Designing a nanobody against a putative tail fiber protein

The target was the putative tail fiber protein gp53-like C-terminal domain-containing protein.

Target sequence: MASFASGDGWMKLPNGKILQYGRGEAMPKLSTQTMRITFPIPFPKKADIAMLSHSGDGGAPFGAGRGFVMSVEGPTLTGFNSAYRTASTSDKVSMNYSWWAVGE

Starting nanobody, numbered sequentially along the chain: EVQLVESGGRLVRTGGSLRLSCAASGLTNSNTTISWFRQAPGKEREVVADIYLDRSAPWHADFVKGRFTISRDNAKNTVYLQMNSLKPEDTAVYYCARIDHSGVRQYYHWGQGTQVTVSS

The two are predicted to dock like this:
Amino acid sequence: MASFASGDGWMKLPNGKILQYGRGEAMPKLSTQTMRITFPIPFPKKADIAMLSHSGDGGAPFGAGRGFVMSVEGPTLTGFNSAYRTASTSDKVSMNYSWWAVGE
Amino acid sequence: EVQLVESGGRLVRTGGSLRLSCAASGLTNSNTTISWFRQAPGKEREVVADIYLDRSAPWHADFVKGRFTISRDNAKNTVYLQMNSLKPEDTAVYYCARIDHSGVRQYYHWGQGTQVTVSS
Repeated sequence: MASFASGDGWMKLPNGKILQYGRGEAMPKLSTQTMRITFPIPFPKKADIAMLSHSGDGGAPFGAGRGFVMSVEGPTLTGFNSAYRTASTSDKVSMNYSWWAVGE
Repeated sequence: EVQLVESGGRLVRTGGSLRLSCAASGLTNSNTTISWFRQAPGKEREVVADIYLDRSAPWHADFVKGRFTISRDNAKNTVYLQMNSLKPEDTAVYYCARIDHSGVRQYYHWGQGTQVTVSS
């Protein structure tokens, strides 16, 4: 079955929506920063929802008590912004993150 | 290989206009975006605008809407940032960045930056 287009980090769904997803890494500081996450392809019509979560803290042991604060601002047709910072007293730990978005 | 060269930064007066250029070489990926970031003294880098290299899909941060316009020239592999109605708070080093998607991961390639100074 090859009826649904797809590519790296995106796929068309049977209902005509497009699912997009990916991951990356950031270095959160003690002060609030902003990053831009761009979609692999722009949504043609609208972006319905985007979600972002950290998925680890750069090799720190599970349960090390480190956390990150992050928002999802948008989304727009081309991506979304996140205001983010570390929730700990250290700015030396990277944040792995994962995201997904749905639109049309 | 990816190379990004910014140009066009200079001193301008409040209310003035300026166009920055980001010349990109080694482009091979249809999912590539070029983003402008800026970093003012003592502040963190912040995103200003982006655009896909292979289609007209620009985005602008709210703090520059109506004043800055990102555009591209495919024939020259160049992205522009037209900056109008400049204010002293627009003073910063402006960086262009190429954002590539390889699989599901994003990768940033940064230019060297170009200084924009807006005087009273």

All structures and the effects of all changes were inferred from computational predictions rather than measured.

We begin with R55P in the binder's CDR2, which left the modelled interface about the same. Proline rested against the target's Pro42 as arginine had, suggesting that this contact needed no charge. Arg55 stayed.

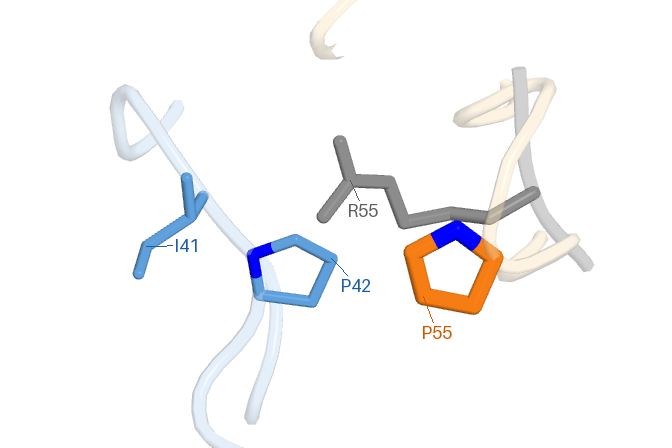
R55P beside target Ile41 and Pro42, with the old side chain gray, the new one orange and target residues blue. The close-ups each come from a single predicted structure, whose polar contacts are dashed; the text counts only contacts that most of the models share.

Next came G103K in CDR3, and the modelled interface improved. Glycine had grazed the target's Asp8 and Gly9, while lysine found no steady partner. Nearby, the binder's Arg105 gained a salt bridge to target Glu25, although hydrogen bonds to target Thr38 were lost. The benefit may have been indirect, and Lys103 was kept.

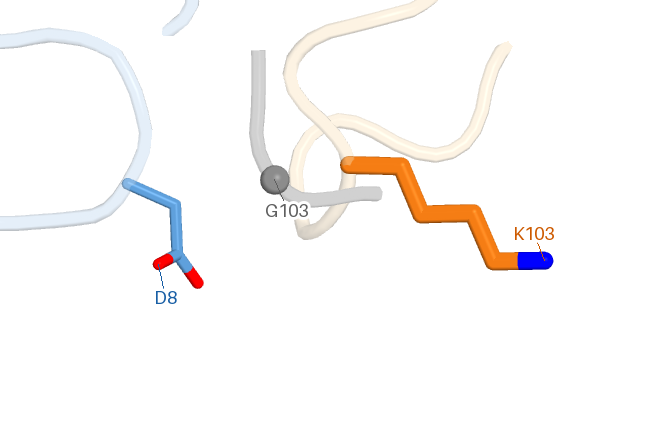
G103K near target Asp8.

With T33I in CDR1, the modelled interface improved. Both side chains lay against the target's Thr38, whose methyl group may suit the more hydrophobic isoleucine. The binder's His101 also gained hydrogen bonds to that threonine, while the new salt bridge disappeared. Ile33 was carried forward.

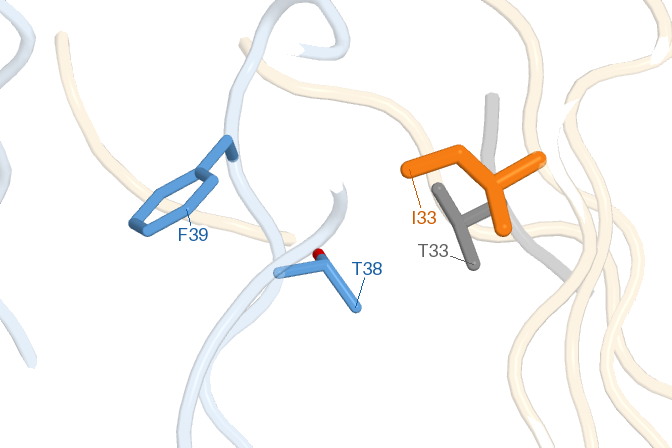
T33I with target Thr38 and Phe39.

A57G in CDR2 made the modelled interface deteriorate. Alanine had leaned on the target's Pro42, whereas glycine only brushed target Thr78. Removing the methyl group probably cost some packing and may have loosened the loop, and alanine stayed.

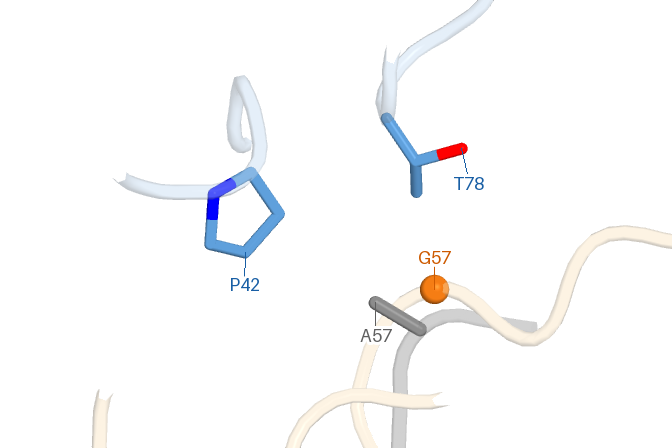
A57G with target Pro42 and Thr78.

After Q106L in CDR3, the modelled interface held level. Glutamine's hydrogen bonds to the target's Arg36 and Thr38 gave way to a backbone hydrogen bond with target Arg23, while the binder's Asp50 picked up a bond to that threonine. The exchange seemed to balance, and glutamine remained.

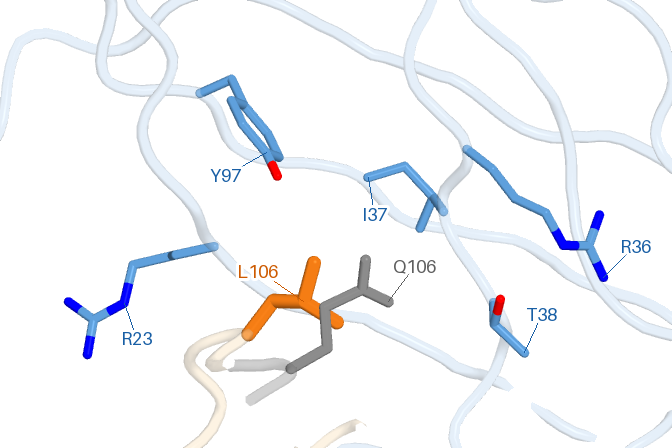
Q106L among target Arg23, Arg36 and Thr38.

Pairing S102K with V104T in CDR3 made little difference to the modelled interface. Binder position 102 hardly reached the target's Asp8 either way. Thr104 preserved valine's backbone bonds and traded packing on target Arg23 for a hydrogen bond. Neither change was kept.

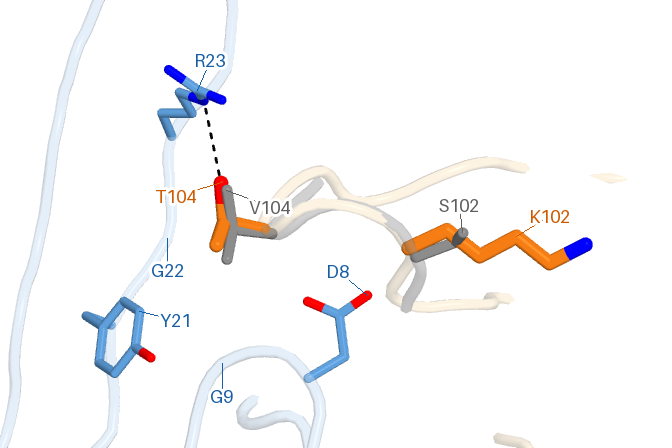
S102K and V104T near target Asp8, Tyr21 and Arg23.

When Y52Q and R55S were made together in CDR2, the modelled interface deteriorated. The binder's Tyr52 had covered target Ile41, Pro42 and Thr78 and hydrogen-bonded to the backbone of target Phe39. Glutamine retained only the proline contact, which Ser55 scarcely made. Losing the ring was a plausible cause, though not isolated, and both changes were dropped.

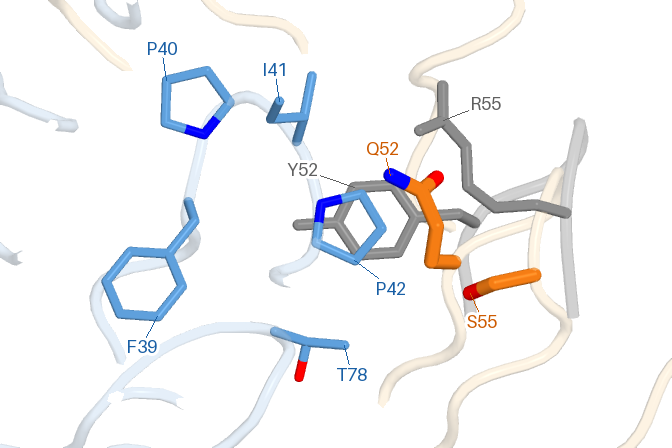
Y52Q and R55S with target Phe39, Ile41, Pro42 and Thr78.

A57L and W59E, also in CDR2, caused the modelled interface to deteriorate. Leucine added contact with the target's Thr78. Trp59 had lain against target Arg36, while glutamate hydrogen-bonded to target Thr76 instead. Aromatic rings pair well with arginine, so that loss may have outweighed the gains. The pair was discarded.

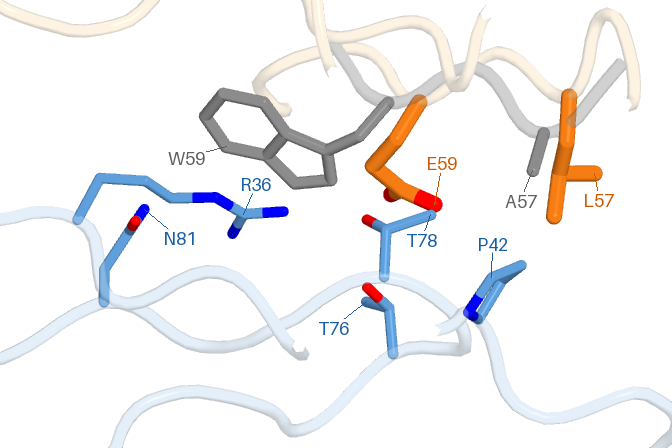
A57L and W59E with target Arg36, Pro42, Thr76 and Thr78.

The next trial combined I33L in CDR1 with R105L in CDR3, and the modelled interface deteriorated. Leu33 still met the target's Thr38, and Leu105 still met target Arg23, now without a like charge beside it. The contacts did not explain the decline, and neither leucine was retained.

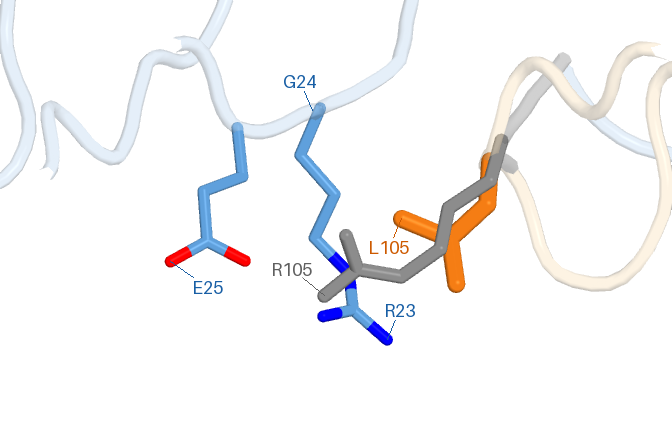
R105L beside target Arg23 and Glu25.

With N31I in CDR1, the modelled interface deteriorated. Both residues only skimmed the target's Pro40 and Ile41, so the added hydrophobic surface bought no packing. The cause was unclear, and asparagine stayed.

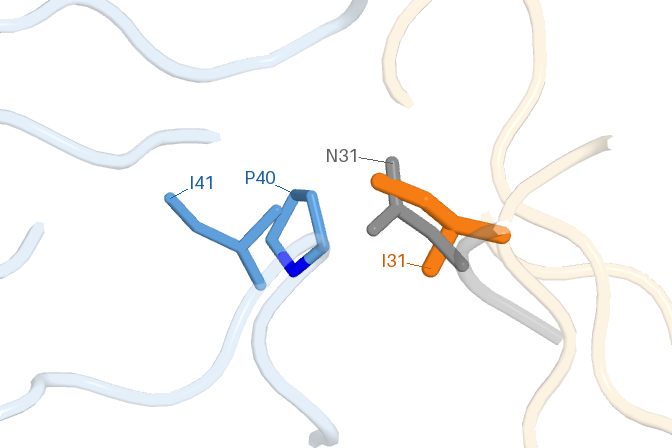
N31I near target Pro40 and Ile41.

Combining I33L in CDR1 with Y52R in CDR2 made the modelled interface deteriorate sharply. The binder could no longer be placed reliably, so new contacts could not be read. A charge facing the target's nonpolar Ile41 and Pro42 may have been unwelcome, but Leu33 could also have contributed. Both were set aside.

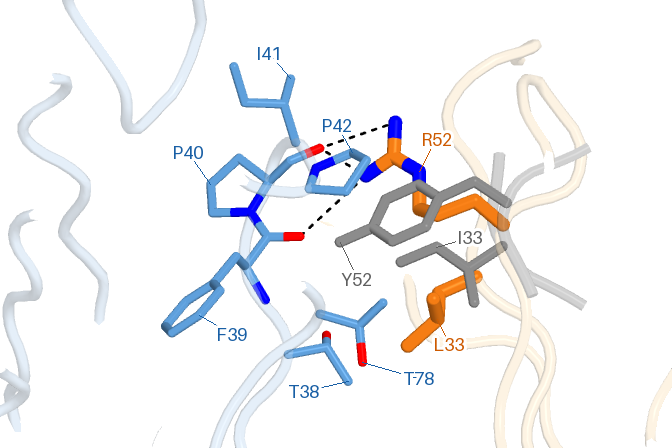
I33L and Y52R with target Thr38, Ile41 and Pro42.

Under H101A and Y108V in CDR3, the modelled interface deteriorated severely, leaving no trustworthy binding arrangement. The binder's His101 had hydrogen-bonded to target Thr38 and packed along the stretch from there to Pro40, while its Tyr108 had little contact. The histidine therefore seemed the greater loss, although it was never changed alone. Both original residues stayed.

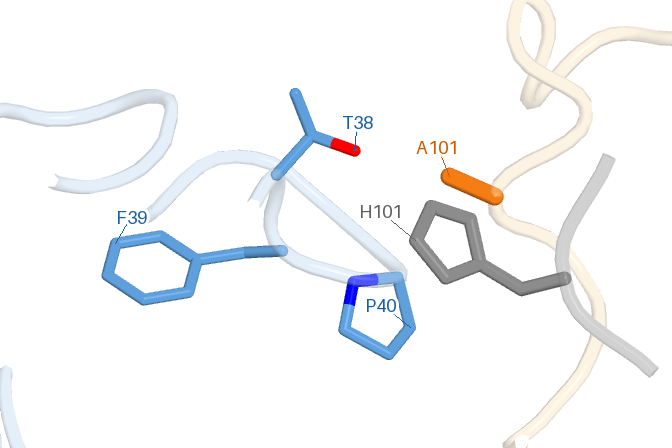
H101A with target Thr38, Phe39 and Pro40.

Then came Y52W in CDR2 with V104L in CDR3, and the modelled interface improved. Tryptophan gave up tyrosine's hydrogen bond and lay across the target's Pro42, Pro44 and Leu77, a nonpolar surface suited to a broad ring. The binder's Asn31 and Ile33 now reached target Pro42, as its Arg55 and Ala57 let go. Leu104 kept valine's contacts with target Asp8, Tyr21 and Arg23. Both changes entered the best design so far, their contributions unseparated.

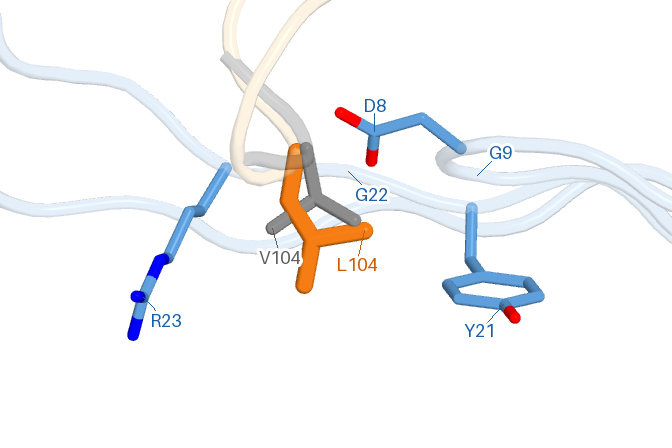
V104L with target Asp8, Tyr21 and Arg23.

N31L in CDR1 and W52L in CDR2 brought a large deterioration in the modelled interface. Each leucine touched the target's Pro42, but binder position 31 lost target Ile41, and position 52 lost target Pro44 and Leu77. Hydrophobicity alone apparently could not replace shape and reach, and the pair was dropped.

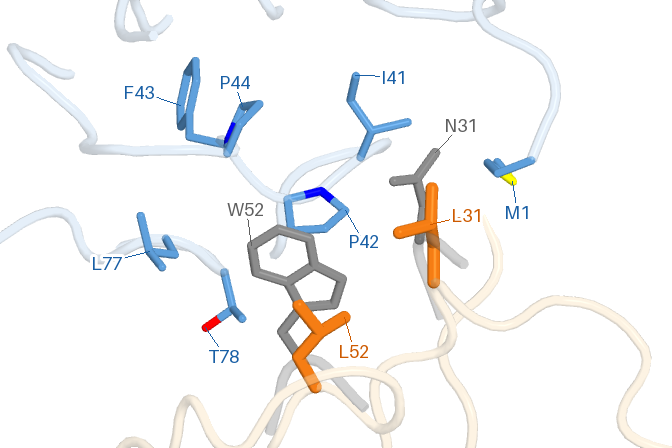
N31L and W52L with target Ile41, Pro42, Pro44 and Leu77.

With R55K in CDR2 and I99V in CDR3, the modelled interface improved. Lysine lost arginine's hydrogen bond to the backbone of target Pro44, while valine sat against target Thr38 as isoleucine had. A salt bridge from binder Glu44 to target Lys29 also vanished. The contacts offered no explanation for the gain, but both changes joined the best design so far.

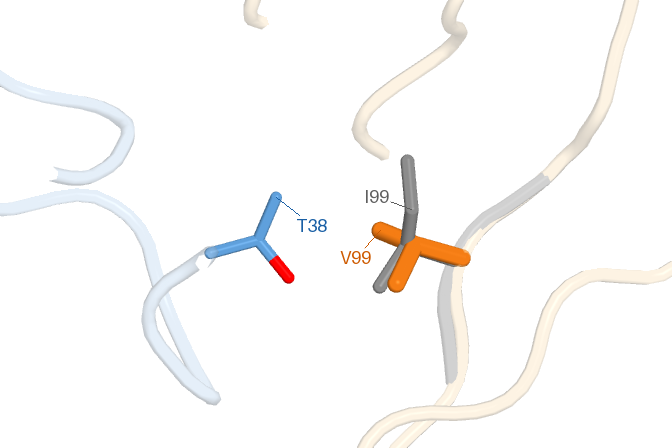
I99V beside target Thr38.

Q106R in CDR3 left the modelled interface essentially unchanged. Arginine replaced glutamine's hydrogen bonds with packing on the target's Ile37 and Thr38 and a hydrogen bond to target Tyr97. This looked like another even exchange, and glutamine remained.

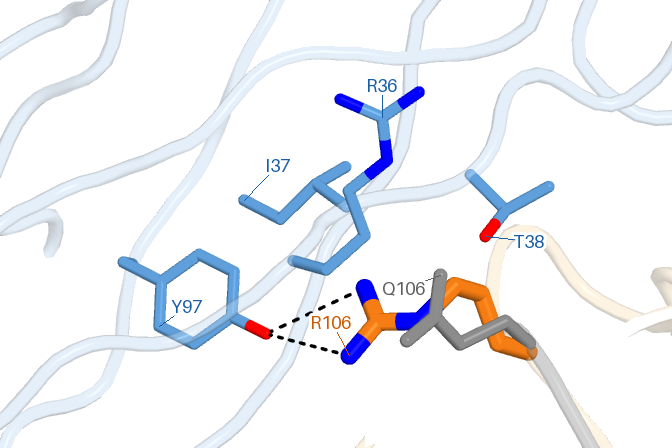
Q106R with target Arg36, Ile37, Thr38 and Tyr97.

After W59D in CDR2 and V99K in CDR3, the modelled interface deteriorated greatly. Aspartate formed a salt bridge with the target's Arg36, and lysine hydrogen-bonded to the backbone of target Phe39 and Pro40. Yet tryptophan's packing on target Arg36 and Asn81 was gone, along with part of the packing by binder His101. The new polar bonds perhaps could not repay those losses and the cost of pulling charges out of water. Neither change was kept.

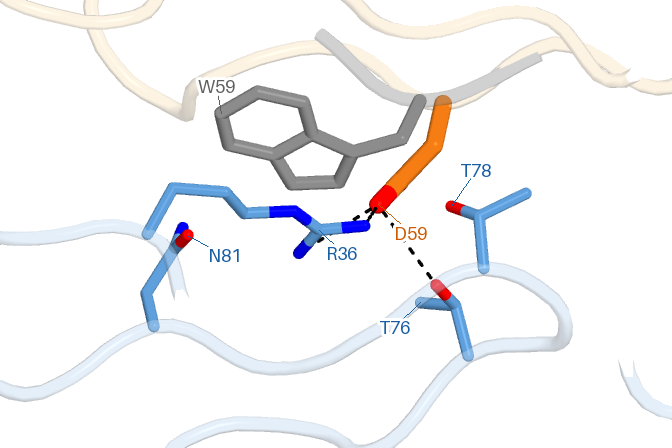
W59D with target Arg36, Thr76 and Asn81.

With A57H in CDR2, the modelled interface stayed much as it was. Alanine by now only brushed the target's Leu77 and Thr78, and histidine settled against that leucine without evident benefit. Alanine was retained.

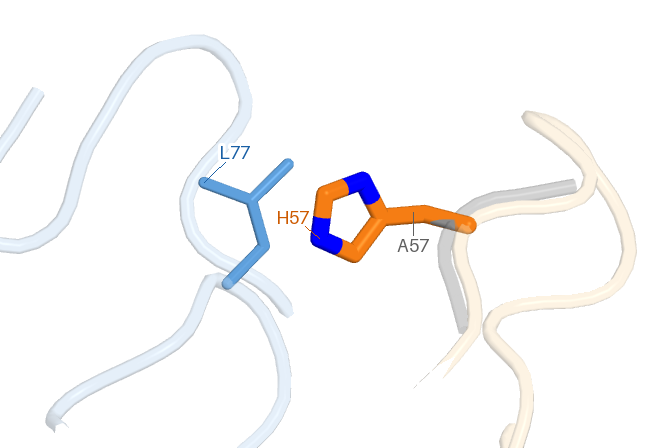
A57H beside target Leu77.

The overall best design carried T33I, Y52W, R55K, I99V, G103K and V104L. Its modelled interface was confidently predicted and had improved greatly over the start.

Final sequence: EVQLVESGGRLVRTGGSLRLSCAASGLTNSNTIISWFRQAPGKEREVVADIWLDKSAPWHADFVKGRFTISRDNAKNTVYLQMNSLKPEDTAVYYCARVDHSKLRQYYHWGQGTQVTVSS

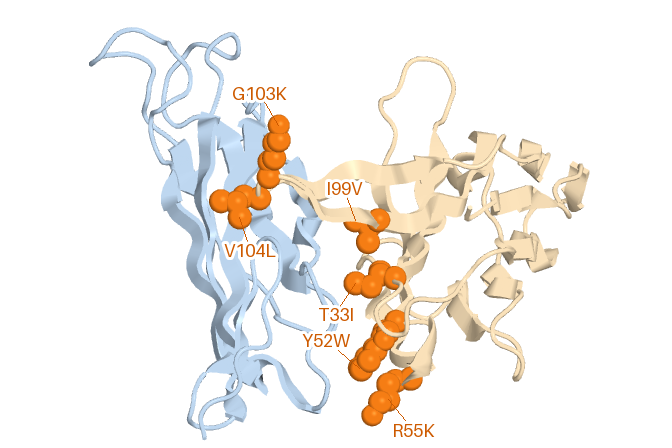
The final complex, with the target pale blue, the binder pale orange and side chains that differ from the start as orange spheres.

So what did this target want from a binder? The predictions favored a large aromatic residue at binder position 52, over the patch around target Pro42, and tryptophan at 59 against target Arg36, which also formed a salt bridge with the unchanged binder Asp50. In CDR1 they favored asparagine at 31 and isoleucine at 33. In CDR3 they favored Val99 and His101 against target Thr38, lysine over glycine at 103, and Leu104 packing on target Tyr21 and pairing its backbone with target Arg23. Binder positions 55 and 106 tolerated quite different side chains.

The predictions disfavored glycine at 57 and isoleucine at 31. They also disfavored designs that removed the ring at 52, 59 or 101, or introduced a charge at 52, 59 or 99, although those lessons came from paired changes and were less certain for any single position.